Side-chain replacements in an antibody Fv against a Desulfosarcina WGR domain-containing protein

Target, a WGR domain-containing protein from Desulfosarcina (possibly a single domain of it): MTEIAAVKIKKPRQLSLFPEIICSAYLVATESPRSAFYRIWIEANAGLFMVCKESGGNDKVIDQRAWSFDSLEDARKLFDRKVKSKSNPDRKSPRKYTIVYNI

Starting Fv, VH and VL: VH: EVQLVESGGGLVQPGGSLRLSCVASGFTFSFHNMNWVRQAPGKGLEWLSYINYILDYTYYADSVKGRFTISRDNAKNSMYLQMNSLRAEDTAVYYCVRNGRQYIGPKPLEFFLSWGQGTLVTVSS VL: DIVMTQSPLSLPVTPGEPASISCRSSQSVTKSGFNFLDWYLQKPGQSPQLLIYLASNRASGVPDRFSGSGSGTDFTLKISRVEAEDVGVYYCMQSFRSYTFGQGTRLEIK

The predicted pose of the binder on its target:
């Protein structure tokens, strides 16, 4: 079992203004009049990999999160886990997300 | 109504320091990336600095890197520009800018949506 | 840096007539089908305002007589019929690598 988990970055890095997008997913909940959405993607920038997430309803972002990793493998694990959890038809929330795209 | 109000401009001698403030209202400030842009009298526009809302990391144009520092205080709906080692060529109107986003691709795409009215900085002996 | 070059720099126009402004970049500002090129208008005595984003999308409240087109290194802003309120300086800006503005095109009524 690996002990590798999401780790907040403390090391200084020379980052660029425009990261590369490695992958991206967009999910919507087909119930509820608020038209809930969930967007998640991985950015690569100078050896830093960030899993970024935005979610909300009625076309407004109401929550945003980011998690930093030193490896793409660990960032990918979190990305895949979040997409799988949100699109799970058996999740406890009344909001059942459908994947619009996962690129 | 979206408003961005800059303050803190004025007359300063070369080598001096000045701190600009921008107070935002009419939107959720903590969910927006922000910029400073300047315009020398009778001249065009020059982007200076950017601050990201997710991790607060910052970027600077080469002309101000090392001398200017952008920061934000989400609790006060405010953004700041600390300007040190000022030069005559820093004389300009300084604009606070809010980025807009469009959800038309695999990530938000950003552009300069809302601009304040500007604050004048004059660097002169 | 990506250099943005506008032409013309001064554009006198008769009211009711069309106008066209060119913006060229020193390297391509197109990636994955997105054109990282915006247009701003600065009316006399005012701060700049967004006009067109991503080369061809009108910002909210912008009249449909304004249109943008182009890709790669060559972009155009067109005004189908110029009105008195369109007077000002038009700037293109690339957001592909950093943010760089063109030098501006001053549109005037002759």
């Amino acid at each position: 079992m690996t002990e590798i988990a999401a780790v907040k970055i403390k090391k200084p890095r020379q980052l660029s203004l425009f990261p590369e997008i490695i992958c991206s997913a967009y999910l919507v909940a087909t119930e509820s009049p608020r038209s809930a959405f969930y967007r998640i993607w991985i950015e690569a920038n100078a050896g830093l990999f960030m899993v970024c997430k935005e979610s909300g309803g009625n076309d407004k972002v109401i929550d945003q999160r980011a998690w930093s990793f030193d490896s793409l493998e660990d960032a990918r694990k979190l990305f895949d886990r979040k997409v799988k959890s949100k699109s799970n038809p058996d999740r406890k929330s009344p909001r059942k997300y459908t994947i619009v795209y996962n690129i | 109504e979206v408003q961005l109000v800059e303050s803190g401009g004025g007359l300063v001698q070369p080598g001096g320091s000045l701190r600009l403030s921008c107070v935002a209202s009419g939107f959720t400030f903590s969910f927006h990336n922000m910029n400073w842009v300047r315009q020398a009298p009778g001249k065009g526009l020059e982007w200076l600095s950017y601050i990201n809302y997710i991790l607060d990391y910052t970027y600077y144009a080469d002309s101000v890197k090392g001398r200017f520092t952008i920061s934000r205080d989400n609790a006060k709906n405010s953004m700041y520009l600390q300007m040190n080692s000022l030069r005559a060529e820093d004389t300009a109107v300084y604009y606070c800018v809010r980025n807009g986003r469009q959800y038309i691709g695999p990530k938000p795409l950003e552009f300069f949506l809302s601009w304040g009215q500007g604050t004048l900085v004059t660097v002169s002996s | 840096d990506i250099v943005m070059t506008q032409s013309p720099l001064s554009l006198p126009v008769t009211p009711g007539e069309p106008a066209s402004i060119s913006c060229r970049s020193s390297q391509s500002v197109t990636k994955s089908g997105f054109n990282f090129l915006d247009w701003y208008l600065q009316k006399p005595g005012q701060s700049p305002q967004l006009l067109i984003y991503l080369a061809s999308n009108r910002a909210s409240g912008v009249p449909d007589r304004f249109s943008g087109s182009g890709s790669g290194t060559d972009f155009t802003l067109k005004i189908s019929r110029v009105e008195a309120e369109d007077v000002g300086v038009y700037y293109c800006m690339q957001s592909f690598r950093s943010y760089t503005f063109g030098q501006g095109t001053r549109l005037e009524i002759k």

All structures and binding outcomes here are computed predictions, and none is measured. Numbering is sequential along each chain rather than by an antibody convention. Binder residues are marked VH or VL.

The site consists of target β-strands and a loop running through target L15, S16, L17 and F18. In the starting model, VH Y50, VH Y57, VH Y59 and VL Y99 cover this loop. CDR-H2 also meets target M50, E54, Q64 and A66, while CDR-H3 extends across target I21, S24, R39, W41, E54, V61 and Y101. Each round is compared with the parent sequence, meaning the best design up to that point.

Round 1. The replacements are VH Y53->Q in CDR-H2 and VH Y103->W in CDR-H3. The predicted hold on the target is much tighter. VH Y53 hydrogen-bonds to target E54 and lies against Q64, whereas glutamine hydrogen-bonds to Q64 itself. At VH 103, tyrosine contacts target R39, V61 and E54, while tryptophan rests against R39 and W41, plausibly a good setting for its broad ring. The pose also shifts, bringing VH P106 against target Y101 and I103. Neither replacement can be credited alone, and both enter the parent sequence.

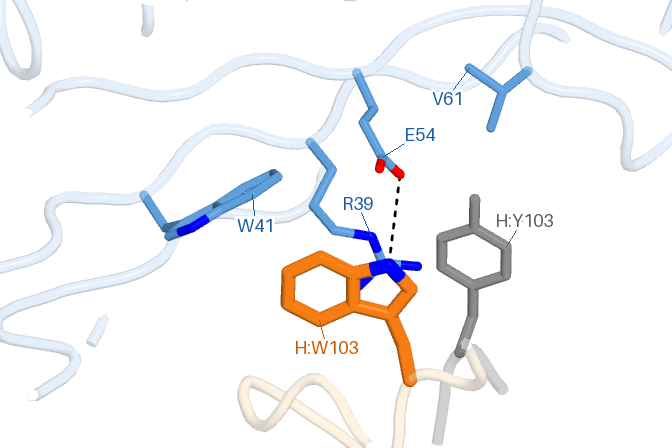
VH Y103->W beside target R39, W41, E54 and V61, with the old side chain gray, the new one orange and target residues blue. Here and below, any dashes link polar atoms that lie close in one sampled model; a bond that most other predictions lack is treated as absent in the text.

Round 2. The VH N52->R variant, altered in CDR-H2, is predicted to bind more tightly than the parent sequence. Asparagine makes no lasting contact with the target, but the longer, positively charged arginine forms a salt bridge with target E43. This new charge pair is the likely source of the gain, and VH R52 is carried forward.

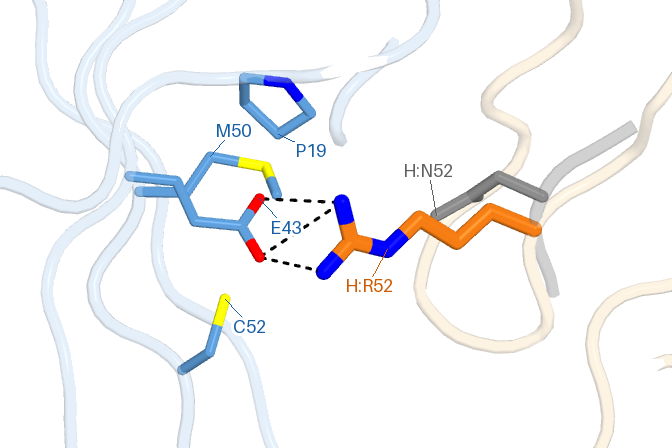
VH N52->R with target P19, E43, M50 and C52.

Round 3. After VH L55->Y in CDR-H2, predicted affinity is essentially unchanged. Leucine lies against target M50, whereas tyrosine finds no stable partner, and a backbone hydrogen bond from VH G105 to target R39 also disappears. Neither contact seems to contribute much. The parent sequence is retained.

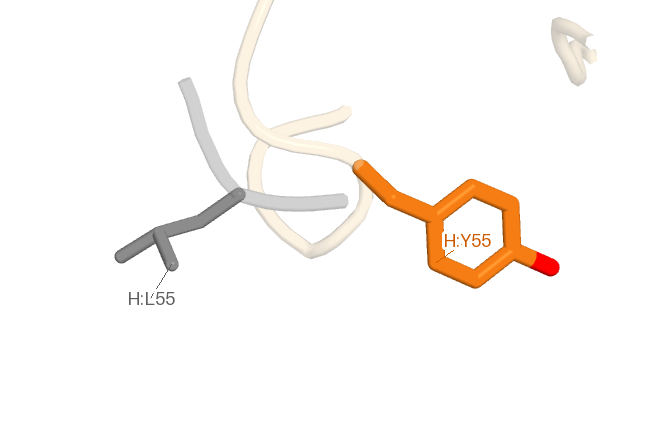
VH L55->Y, with the old binder superposed on the new pose and no target residue near enough to draw.

Round 4. VH W103->L is combined with VL Y99->F in CDR-L3. The modelled hold is much looser. In the parent sequence, VH W103 spans target R39 and W41 and now also hydrogen-bonds to E54. Leucine reaches only target I21 and W41. VH P106 loses target Y101 and I103, and VH Y59 loses L15. Because VL F99 preserves the contacts with target L17 and F18, removal of the VH ring is the likelier cause, though it is not isolated. Both replacements are dropped.

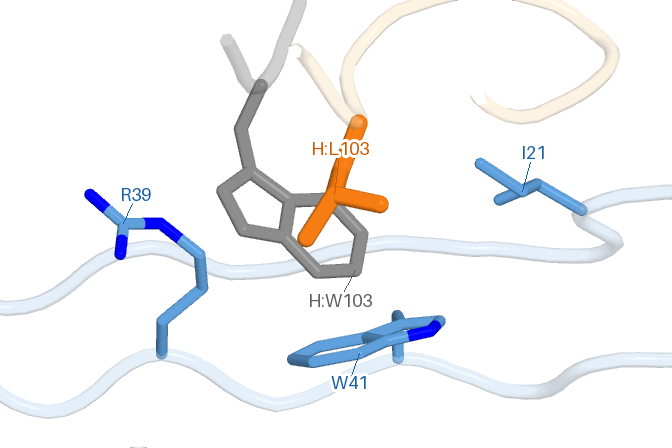
VH W103->L near target I21, R39 and W41, with the old binder superposed on the new pose.

Round 5. A variant with VH R101->P in CDR-H3 and VL S95->T in CDR-L3 is predicted to bind far more weakly than the parent sequence. The salt bridge from VH R101 to target E54 vanishes, and proline makes no persistent contact. VL 95 only grazes target F18 with either side chain. VH E110 gains contact with target F18, while VH Y57 loses L15. The missing charge pair probably dominates, although proline may also constrain the loop. Neither replacement is kept.

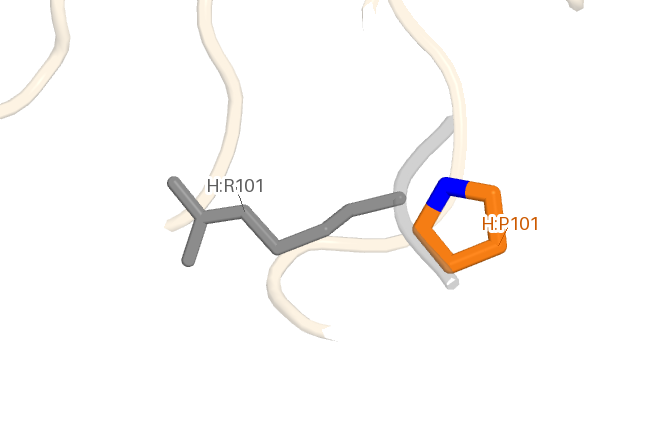
VH R101->P, with the old binder overlaid on the new pose and no target residue within drawing range.

Round 6. Computed affinity after VH Y57->F in CDR-H2 is about the same. Phenylalanine keeps the contacts with target L15 and M50 and adds I9 and P12. The hydroxyl appears dispensable in this nonpolar patch, and the extra contacts bring no evident benefit. The parent sequence stands.

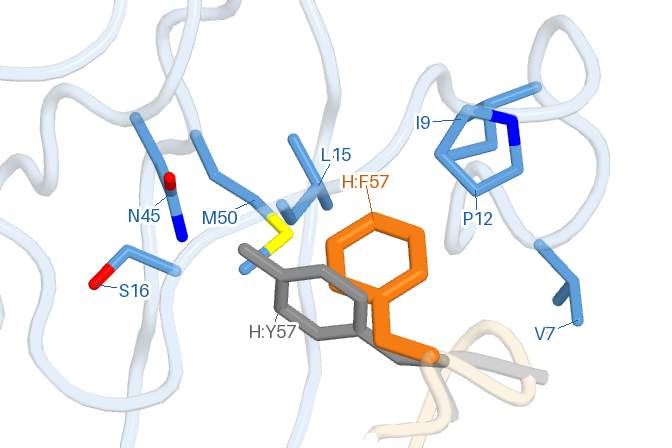
VH Y57->F among target residues including I9, P12, L15 and M50.

Round 7. The replacements are VH R101->H and, in CDR-L3, VL S98->F. The predicted hold loosens greatly. Histidine still touches and hydrogen-bonds to target E54, but it is shorter than arginine and mostly uncharged, and the salt bridge is gone. VL F98 settles against target S16 and L17 where serine had only marginal contact with the loop, while VH W47 loses L17 and VH Y59 loses its packing with S16. With round 5, this suggests a need for positive charge opposite target E54, though crowding by VL F98 may contribute. Both are discarded.

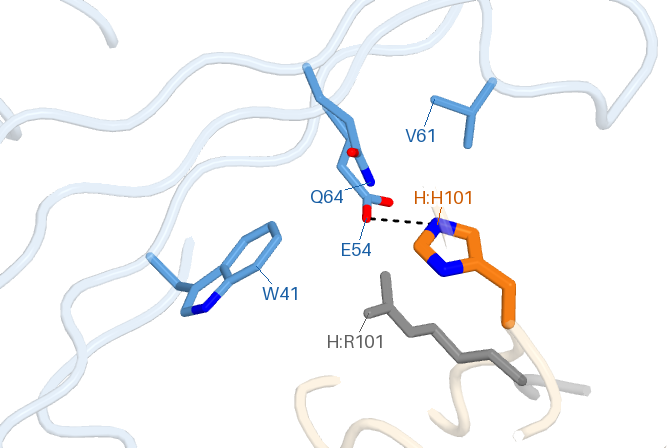
VH R101->H with target W41, E54, V61 and Q64.

Round 8. With VH W103->Y and, in CDR-L3, VL F96->L, the variant is expected to bind more weakly than the parent sequence. Tyrosine keeps target R39 and the hydrogen bond to E54 but misses W41. The VH G105 bond to target R39 and the VH P106 contact with Y101 also lapse. VL 96 scarcely meets target F18 in either form. Losing target W41 is a reasonable explanation, consistent with round 1, but an indirect VL effect cannot be excluded. The parent sequence is unchanged.

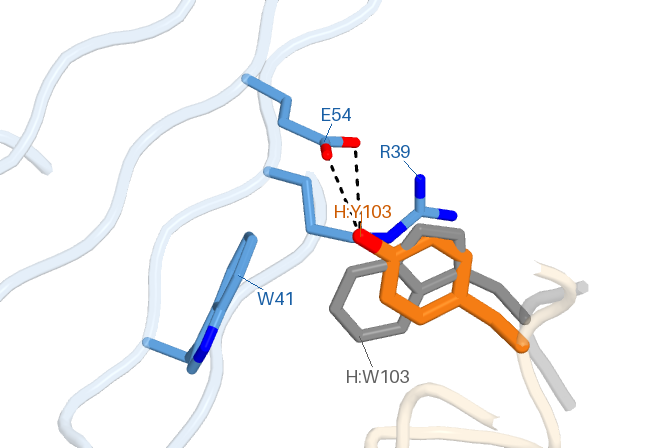
VH W103->Y with target R39, W41 and E54.

Round 9. VL S98->V leaves predicted affinity at about the same level. Valine makes fuller contact with target L17 than serine does, but framework residue VH W47 loses that same leucine, so one contact may simply substitute for another. The VH W47 loss, also seen in round 7, is evidently tolerable here. VL S98 stays.

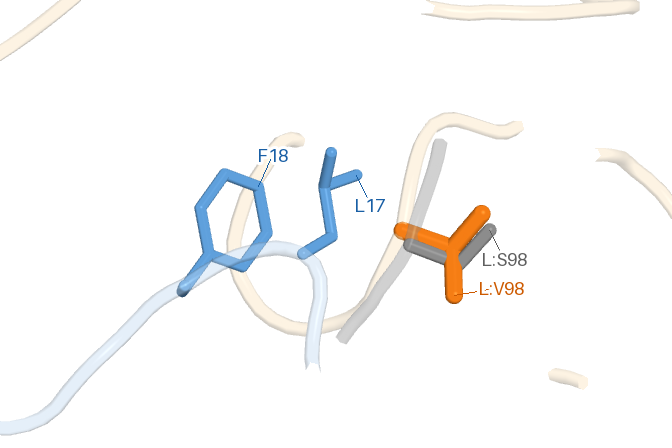
VL S98->V next to target L17 and F18.

Round 10. VH L55->F is paired with VL Y99->E. The computed hold is looser. VH F55 keeps target M50 and adds A66 and S68, while the VH G105 bond to R39 is lost. Glutamate at VL 99 hardly reaches target L17 and F18, which tyrosine covers. Since VH 55 accepts a ring in round 3, the more probable cause is a charge replacing an aromatic group beside this hydrophobic pair. Neither replacement is adopted.

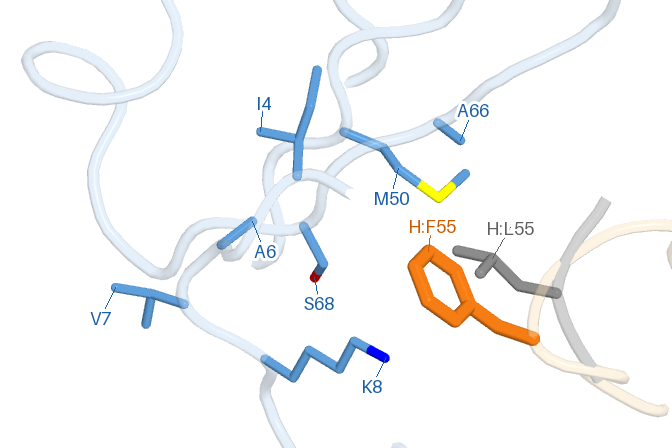
VH L55->F with nearby target residues including K8, M50, A66 and S68.

Round 11. The variant carrying VH L55->H and VH Y59->H, both in CDR-H2, is predicted to bind about as well as the parent sequence. VH H55 loses target M50 and gains no regular partner. VH H59 still lies against target S16 and L17, but gives up L15 and the hydrogen bonds to N45 and the S16 backbone. A smaller ring seems sufficient there. The parent sequence is kept.

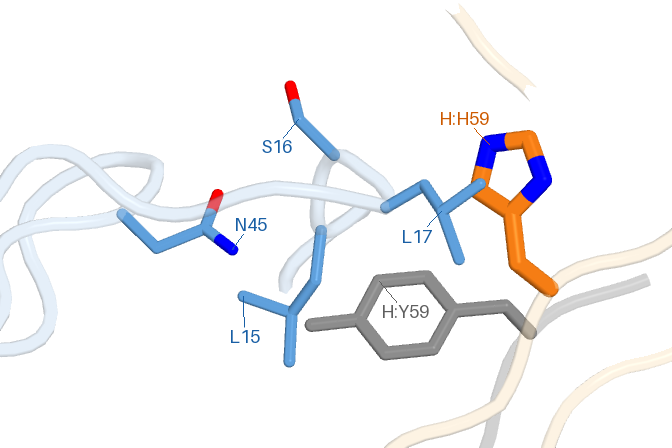
VH Y59->H with target L15, S16, L17 and N45.

Round 12. Predicted affinity after VH G105->F in CDR-H3 is reduced. Glycine makes backbone hydrogen bonds to target R39 and Y101. Phenylalanine loses these and lies against target Y101 and I103, taking over the contacts of VH P106, while VH W103 gains a hydrogen bond to Y101. The loop may need the small size or backbone freedom of glycine here, and VH G105 is retained.

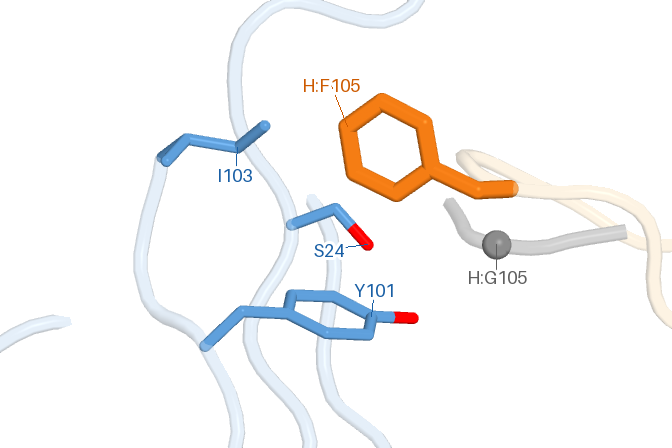
VH G105->F with target S24, Y101 and I103.

Round 13. The replacement is VH W103->F. The modelled hold is neither tighter nor looser to any clear degree. Phenylalanine contacts target R39, W41 and E54 without hydrogen-bonding to E54, and the VH G105 bond to R39 is again absent. Across the variants at VH 103, engaging both target R39 and W41 appears to matter more than the hydrogen bond, since tryptophan and phenylalanine do so while leucine and tyrosine do not. VH W103 remains.

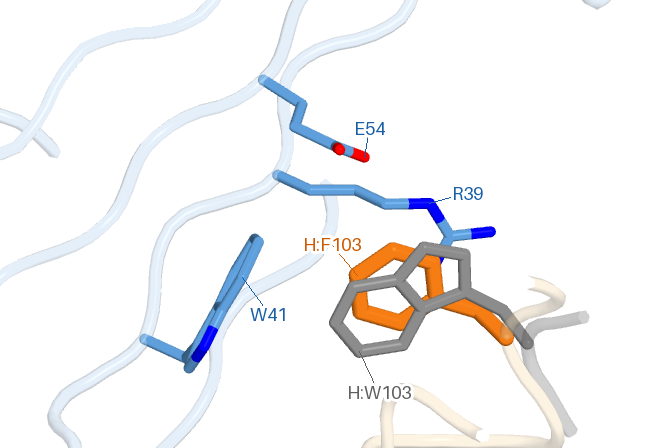
VH W103->F with target R39, W41 and E54.

Round 14. A variant with VH S30->I in CDR-H1 and VH P106->G in CDR-H3 is predicted to bind more tightly than the parent sequence. VH 30 only brushes target Q64 before and after. VH G106 gives up the proline's contacts with target Y101 and I103 and forms a backbone hydrogen bond to S24. VH K107 gains contact with target I21, and VH G105 loses both backbone bonds, so their loss alone is unlikely to explain round 12. A more flexible loop may seat better, but the two replacements are not tested separately. Both enter the parent sequence.

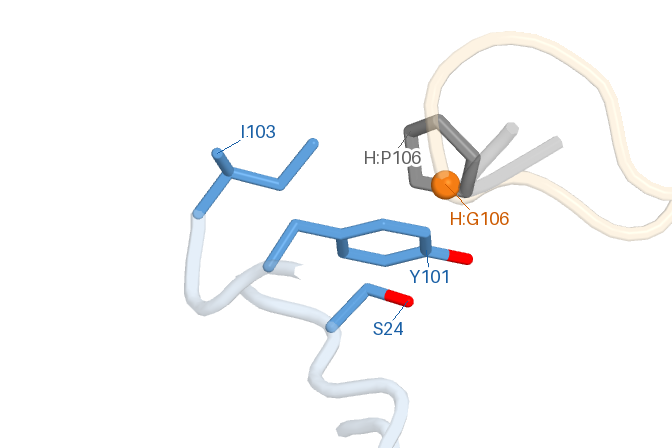
VH P106->G with target S24, Y101 and I103.

Round 15. After VH Y50->F in CDR-H2 and VL R97->K in CDR-L3, expected affinity is roughly unchanged. Either ring at VH 50 rests on target L17, suggesting that the hydroxyl is unnecessary, and either basic residue at VL 97 stays at the fringe of target F18. Neither replacement is carried forward.

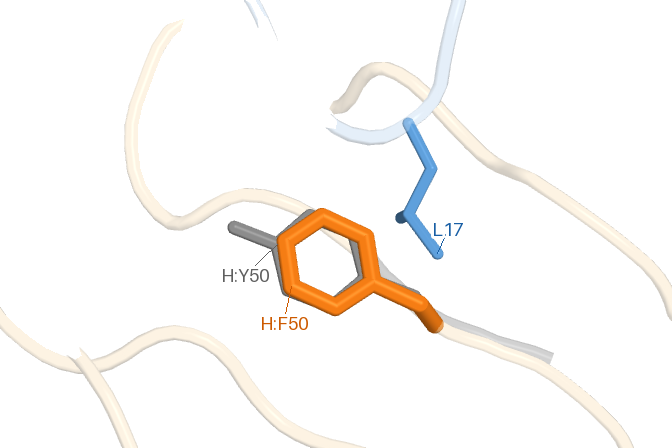
VH Y50->F against target L17.

The best design is the round 14 variant, which carries VH S30->I, N52->R, Y53->Q, P106->G and Y103->W with VL unaltered. Its interface is modelled with confidence, and it is predicted to bind far more tightly than the starting Fv.

Final sequence: VH: EVQLVESGGGLVQPGGSLRLSCVASGFTFIFHNMNWVRQAPGKGLEWLSYIRQILDYTYYADSVKGRFTISRDNAKNSMYLQMNSLRAEDTAVYYCVRNGRQWIGGKPLEFFLSWGQGTLVTVSS VL: DIVMTQSPLSLPVTPGEPASISCRSSQSVTKSGFNFLDWYLQKPGQSPQLLIYLASNRASGVPDRFSGSGSGTDFTLKISRVEAEDVGVYYCMQSFRSYTFGQGTRLEIK

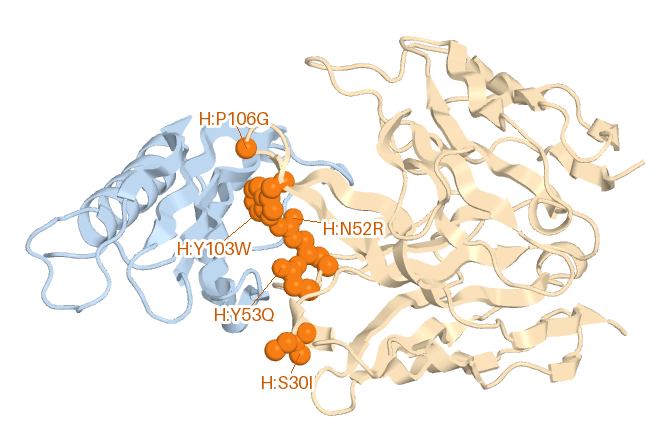
The final complex, with the target pale blue, the binder pale orange and side chains that differ from the start as orange spheres.

Against this target, the predictions favor arginines at VH 52 and VH 101, paired with target E43 and E54, and tryptophan or phenylalanine at VH 103, spanning target R39 and W41. They favor aromatic cover for the target L15 to F18 loop from VH 50, 57 and 59 and VL 99, with the hydroxyls at VH 50 and 57 dispensable. The best model also has VH Q53 hydrogen-bonded to target Q64 and glycines at VH 105 and 106, with the CDR-H3 backbone meeting target S24, although VH Q53 and VH G106 are each supported only in combination. VH 55 appears permissive, and added nonpolar contacts at VH 57 or VL 98 bring no predicted gain by themselves. The predictions disfavor a bulky residue at VH 105 and, on the evidence of paired replacements, losing the charge at VH 101, leucine or tyrosine at VH 103, and an acidic residue at VL 99.